# Designing a minibinder against a large polyvalent protein-associated domain

The target is a large polyvalent protein-associated domain-containing protein from Eubacteriales.

Target sequence: MVRNVSIVTDLNGDKMVLINEVIFKGKKSINWDDVRAYLKSYVGEFYEIADTKDIVYIGNDLPDEYASSKYTYSLKGANAKAKANASQGIPQMLEIAVGKHFRENSGEKHQRNAANGWYRYDSRFALPVYGDNGKVDHYNVFHASMLIRHASDGKMYLYDILDIKKETSNPFKS

Starting binder: MSPLRQLFVFFTKKKVGEKLEKFAEEFIKKHGLDATIYVLASEDEKEYTLIIEAENKEDLEKIRQELAEKLKEILSQ

All structures and effects described here are computed rather than measured, and real binding may differ.

## Mutant 1: Leu7Glu

Leu7Glu is predicted to fall far short of the reference, meaning the best design so far. In the binder's first strand, Leu7 rests against target Asp10. Glutamate only grazes target Thr9, and the binder docks differently, perhaps because two acids make poor neighbours. The starting design stays.

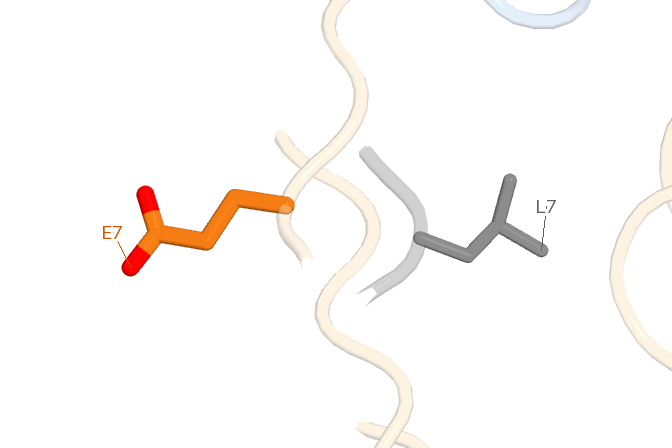
Leu7Glu with the old binder overlaid on the new pose, old side chain gray and new orange; target residues, blue in these close-ups, are too distant to appear. The close-ups each come from a single predicted structure, whose polar contacts are dashed; the discussion ignores those that don't recur across predictions.

## Mutant 2: Leu71Tyr

Following Leu71Tyr, the complex is predicted to be more stable. This second-helix position keeps its contacts with target Leu11 and Phe172 and now reaches Pro171 too. The larger ring probably covers this nonpolar patch better. Binder Glu47 also gains a hydrogen bond to target Ser169. This becomes the reference.

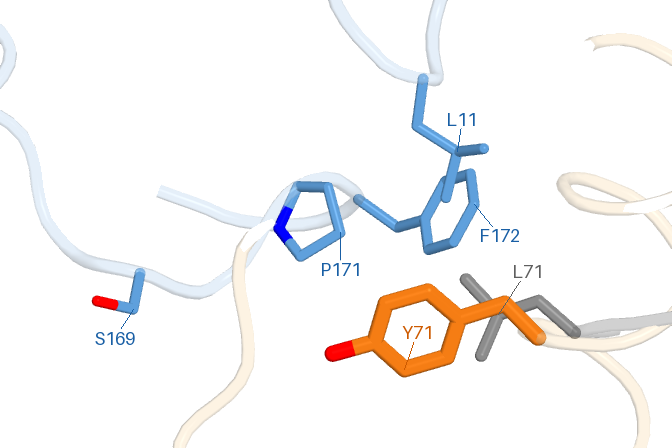
Leu71Tyr with target Leu11, Ser169, Pro171 and Phe172.

## Mutant 3: Phe10Ser

The binder is changed by Phe10Ser, and predicted binding suffers badly. From the first strand, Phe10 touches target Met16, Val141 and Ser169, while serine keeps only Ser169. New contacts elsewhere, including a salt bridge from binder Glu47 to target Lys166, apparently cannot make up for the lost bulk.

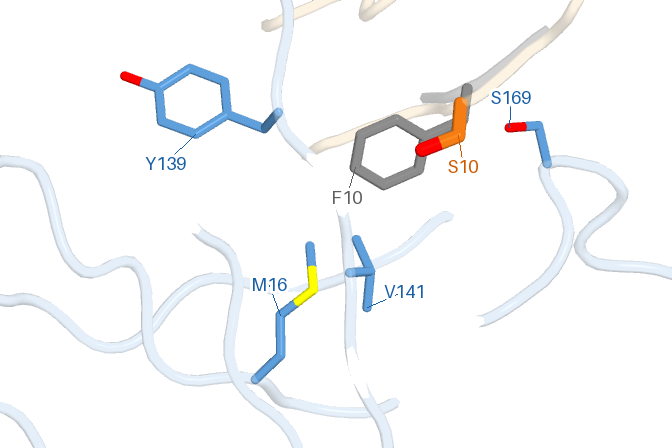
Phe10Ser with target Met16, Tyr139, Val141 and Ser169.

## Mutant 4: Gln6Ile, Phe8Leu, Phe10Arg, Glu47Leu

Together, Gln6Ile, Phe8Leu, Phe10Arg and Glu47Leu are predicted to outperform the reference. Arg10 gives up target Met16, keeps Val141 and Ser169, and adds hydrogen bonds to the backbone of Tyr139, Glu167 and Thr168. Its long arm can pack while its tip donates to carbonyl oxygens.

Binder positions 6 and 8 keep their backbone pairing with target Thr9. Ile6 still touches target Val8, which Leu8 gives up while retaining Met16, Leu18 and Tyr139. Loop residue Leu47 stays against target His138 but loses the Ser169 bond, and binder Ser2 picks up target Ile7 and Glu95. This comparison cannot divide the credit, and all four mutations carry forward.

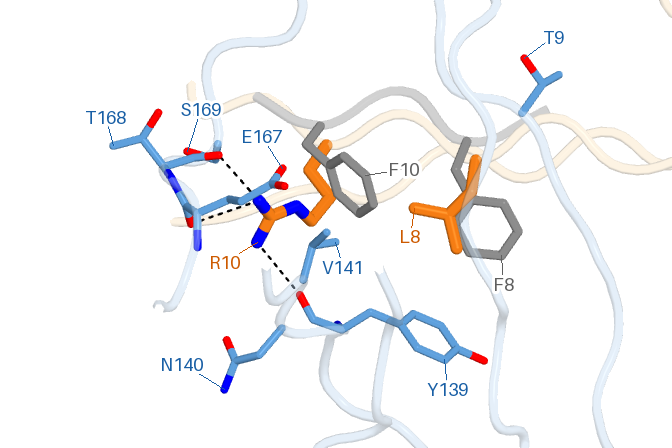
Phe8Leu and Phe10Arg with target Thr9, Tyr139, Val141 and Glu167 to Ser169.

## Mutant 5: Ile6His, Leu7Val, Ala41Glu, Ser42Asn

Following Ile6His, Leu7Val, Ala41Glu and Ser42Asn, the predicted complex is far less stable, with no reliable docking. In the reference, Ile6 and Leu7 line target residues 8 to 11, while Ala41 and Ser42 skim target Asp137. Disturbed strand packing or an acid near Asp137 could each be responsible.

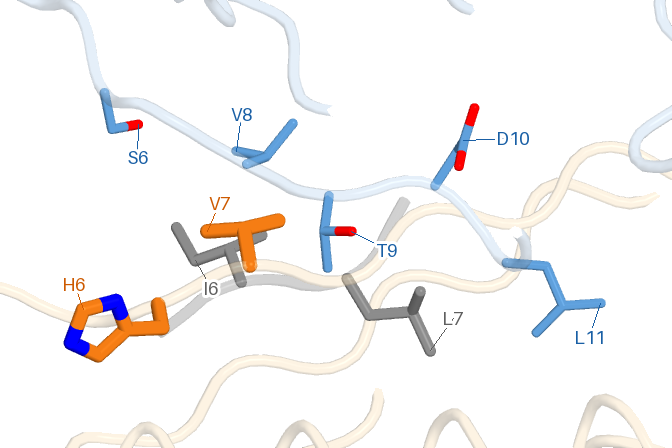
Leu7Val and Ile6His overlaid on the reference pose, with target Ser6 and Val8 to Leu11.

## Mutant 6: Lys19Glu

With Lys19Glu, binding is predicted to weaken. Neither residue makes a lasting target contact from this spot in the first helix. Binder Ser2 loses target Ile7 and Glu95, but the contacts do not explain how a charge reversal here would cause that.

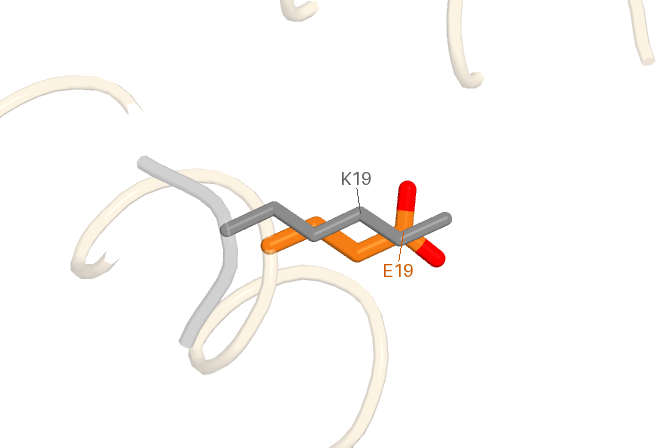
Lys19Glu, with no target residue near enough to draw.

## Mutant 7: Tyr71Asp

Tyr71Asp is predicted to underperform the reference by a wide margin. Aspartate keeps target Leu11 but loses Pro171 and Phe172, and the binder's Ser2 contacts go too. Tyrosine beats leucine here and aspartate trails tyrosine badly, which suggests the patch rewards a large, uncharged surface.

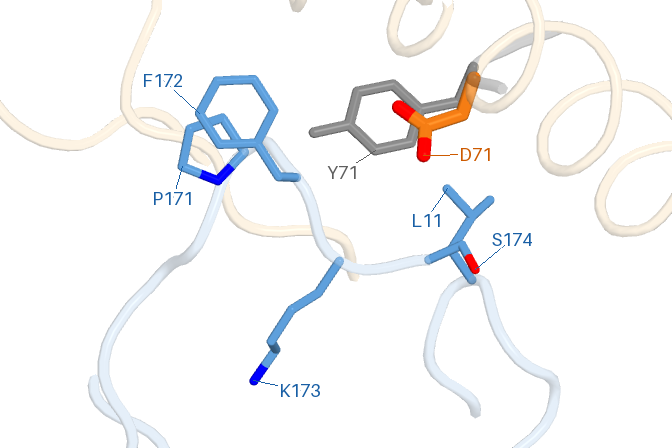
Tyr71Asp with target Leu11 and Pro171 to Ser174.

## Mutant 8: Pro3Gln, Ile6Glu, Glu43Lys, Arg64Ser

After Pro3Gln, Ile6Glu, Glu43Lys and Arg64Ser, the modelled complex is much less stable and has no convincing pose. Lysine might seem a good match for target Asp132 and Asp137, which lie near the binder's loop residue 43. But the set also puts a charge beside target Val8 and removes Arg64, which hydrogen bonds to the target's Leu11 backbone from the second helix. Pro3 has only a glancing contact. No single cause can be assigned.

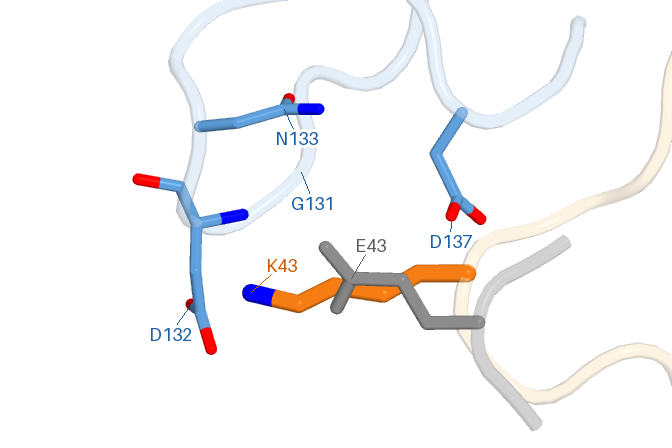
Glu43Lys overlaid on the reference pose, with target Gly131, Asp132, Asn133 and Asp137.

## Mutant 9: Thr12Leu

Changing the binder by Thr12Leu impairs predicted binding. Thr12, in the loop after the first strand, just brushes target Ser169, and leucine finds no steady partner. Binder Arg10 gains a salt bridge to target Glu167, among other additions, while the Ser2 contacts disappear. The net loss has no clear explanation.

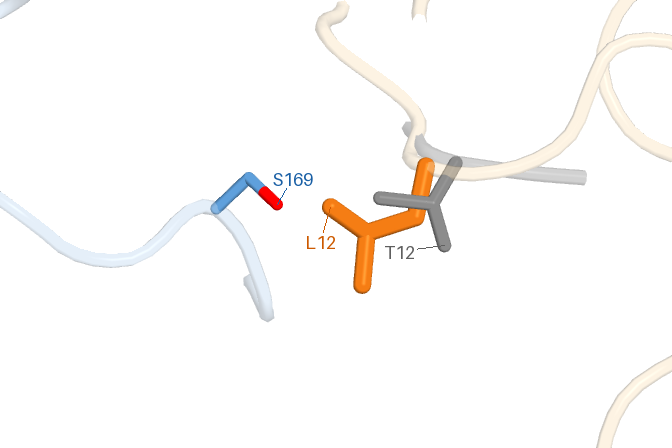
Thr12Leu with target Ser169.

## Mutant 10: Glu43Phe

Glu43Phe is predicted to underperform the reference. Glu43 lies against target Gly131 and hydrogen bonds to the Asp132 backbone, despite the negative charges nearby. Phenylalanine keeps only the bond from its own backbone to target Asp137, and binder Ser2 loses its bonds to target Glu95. A greasy ring may be ill suited to this polar loop.

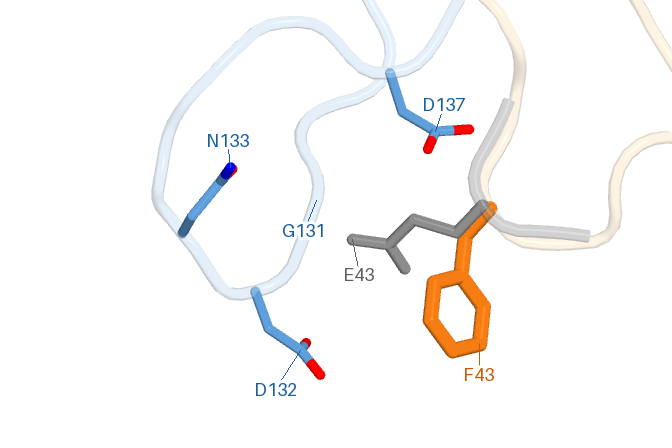
Glu43Phe with target Gly131, Asp132, Asn133 and Asp137.

## Mutant 11: Val9Leu, Ser42Ile, Glu43Asp, Ala68Ile

Following Val9Leu, Ser42Ile, Glu43Asp and Ala68Ile, predicted stability drops sharply and no dependable pose emerges. Binder Val9 and Ala68 both touch target Leu11, so enlarging both may crowd it. The two loop mutations beside target Asp137 could contribute as well.

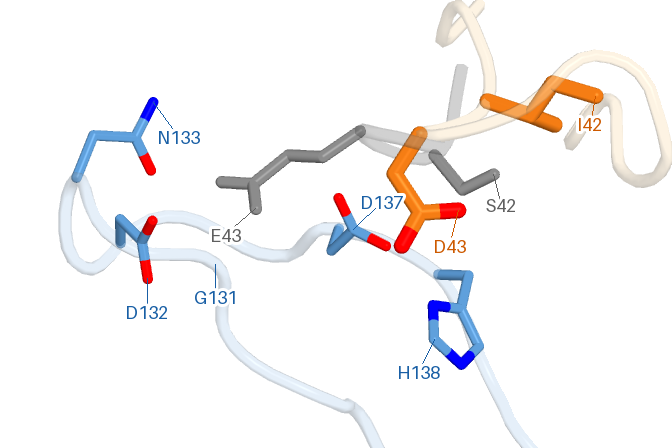
Glu43Asp and Ser42Ile overlaid on the reference pose, with target Gly131 to Asn133, Asp137 and His138.

## Mutant 12: Ile6Glu

Ile6Glu alone brings a large impairment in predicted binding. Glutamate preserves both the contact with target Val8 and the backbone pairing with Thr9, although the binder's Ser2 contacts vanish. The likely cost is a charge against a nonpolar neighbour, which may also have hurt mutant 8.

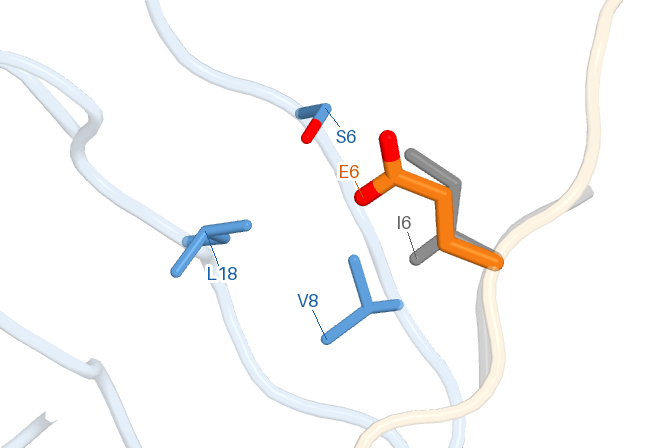
Ile6Glu with target Ser6, Val8 and Leu18.

## Mutant 13: Met1Trp, Leu4Pro, Leu7Met, Leu8Phe

The set Met1Trp, Leu4Pro, Leu7Met and Leu8Phe is predicted to trail the reference. Phe8 reaches further, adding target Val8, Ala126 and Val141, and Trp1 still touches target Glu95. However, Pro4 trades target Ile7 and Thr9 for Lys15, Met7 loses target Asp10, and binder Ser2 lets go. Losses around the N-terminus may outweigh the extra packing.

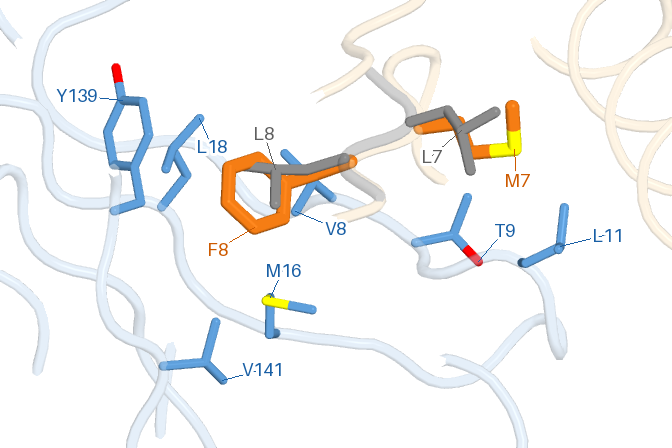
Leu8Phe and Leu7Met with target Val8, Thr9, Leu11, Met16, Leu18, Tyr139 and Val141.

## Mutant 14: Thr49Phe

Following Thr49Phe, the complex is predicted to be far less stable, with no trustworthy docking. Thr49, in the binder's third strand, sits against target Tyr139, as do binder Leu8 and Leu40. There is probably no room for another ring.

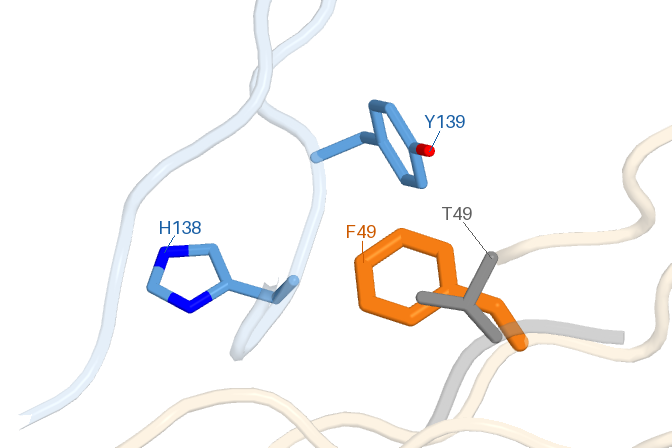
Thr49Phe overlaid on the reference pose, with target His138 and Tyr139.

## Mutant 15: Glu43Gln

Glu43Gln has essentially no net effect on predicted binding, and the reference stays. Like phenylalanine, glutamine keeps only the backbone bond to target Asp137, so the missing contacts alone cannot explain mutant 10. Here, relief from charge repulsion may offset them without the cost of a nonpolar ring.

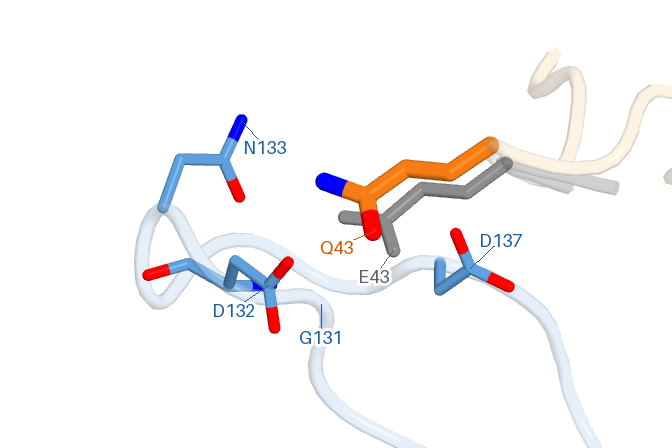
Glu43Gln with target Gly131, Asp132, Asn133 and Asp137.

## Mutant 16: Ile6Gln, Leu8Phe, Arg10Phe, Tyr71Leu

Ile6Gln, Leu8Phe, Arg10Phe and Tyr71Leu together are predicted to fall far below the reference. These reversions leave only Leu47 from the accepted mutations. Gln6 and Phe8 merely graze target Thr9, Phe10 has no stable contact, and Leu71 loses target Pro171. The strand pairing is gone, so Leu47 alone does not appear to sustain the gains.

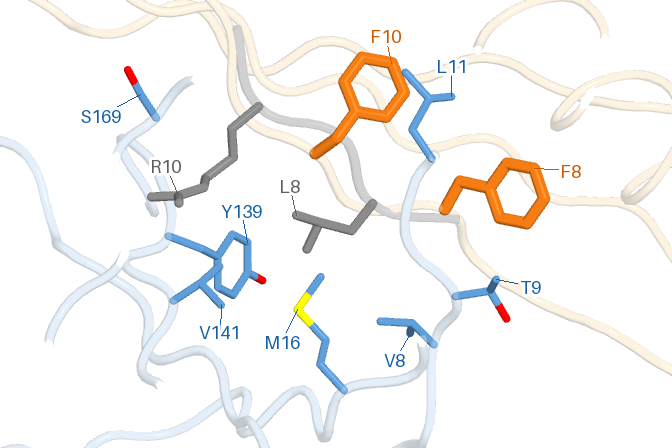
Leu8Phe and Arg10Phe with target Val8, Thr9, Leu11, Met16, Tyr139, Val141 and Ser169.

## Mutant 17: Arg10Phe

Following Arg10Phe alone, the predicted complex is less stable. Phenylalanine still touches target Val141 and Ser169 but cannot make arginine's three backbone hydrogen bonds. Binder Leu8 also shifts from target Met16, Leu18 and Tyr139 to Val8. This isolates a benefit of arginine in this background, probably from combining reach with hydrogen bonding.

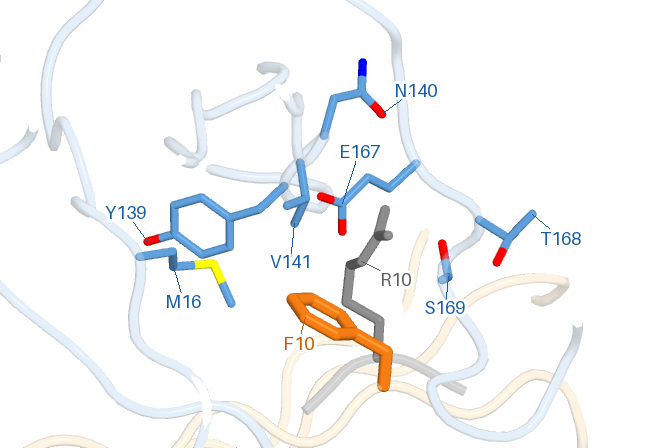
Arg10Phe with target Met16, Tyr139 to Val141 and Glu167 to Ser169.

## Mutant 18: Arg5Met, Ser42Tyr, Arg64Trp, Ala68Met

The binder is changed by Arg5Met, Ser42Tyr, Arg64Trp and Ala68Met, and predicted binding deteriorates greatly, leaving no credible pose. Arg5 and Ser42 hardly touch the target in the reference, whereas Arg64 and Ala68 both meet target Leu11. Crowding there, or losing arginine's hydrogen bond, is plausible but not isolated.

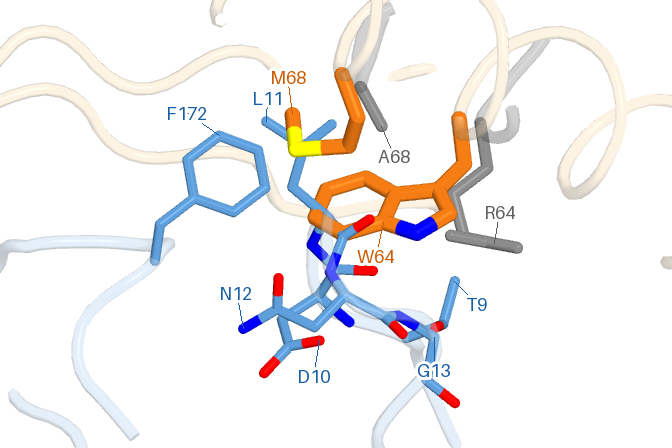
Arg64Trp and Ala68Met overlaid on the reference pose, with target Thr9 to Gly13 and Phe172.

## What the predictions favor

The best design is mutant 4, carrying Gln6Ile, Phe8Leu, Phe10Arg, Glu47Leu and Leu71Tyr. It is predicted to bind far better than the start, with a confidently modelled interface.

Final binder: MSPLRILLVRFTKKKVGEKLEKFAEEFIKKHGLDATIYVLASEDEKLYTLIIEAENKEDLEKIRQELAEKYKEILSQ

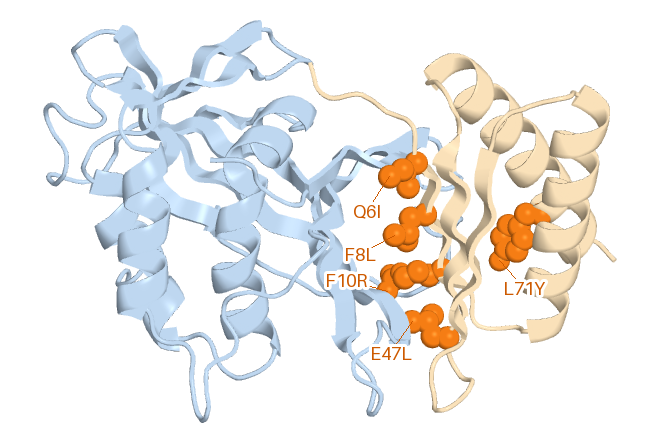
The final complex, with the target pale blue, the binder pale orange and the mutated side chains as orange spheres.

The predictions favor a first strand that pairs with target Thr9 and carries nonpolar side chains at binder positions 6 to 9. Position 10 does best with arginine, which reaches the backbone of target Tyr139, Glu167 and Thr168. Position 71 prefers tyrosine's broad ring against target Leu11, Pro171 and Phe172. Binder Arg64 and Ala68 also meet that leucine, though neither is tested alone. At position 43, glutamate and glutamine serve about equally.

The predictions disfavor acids at binder positions 6, 7 and 71, serine at 10, and phenylalanine at 43 or 49. Even mutations with little direct contact, such as Lys19Glu and Thr12Leu, can weaken predicted binding.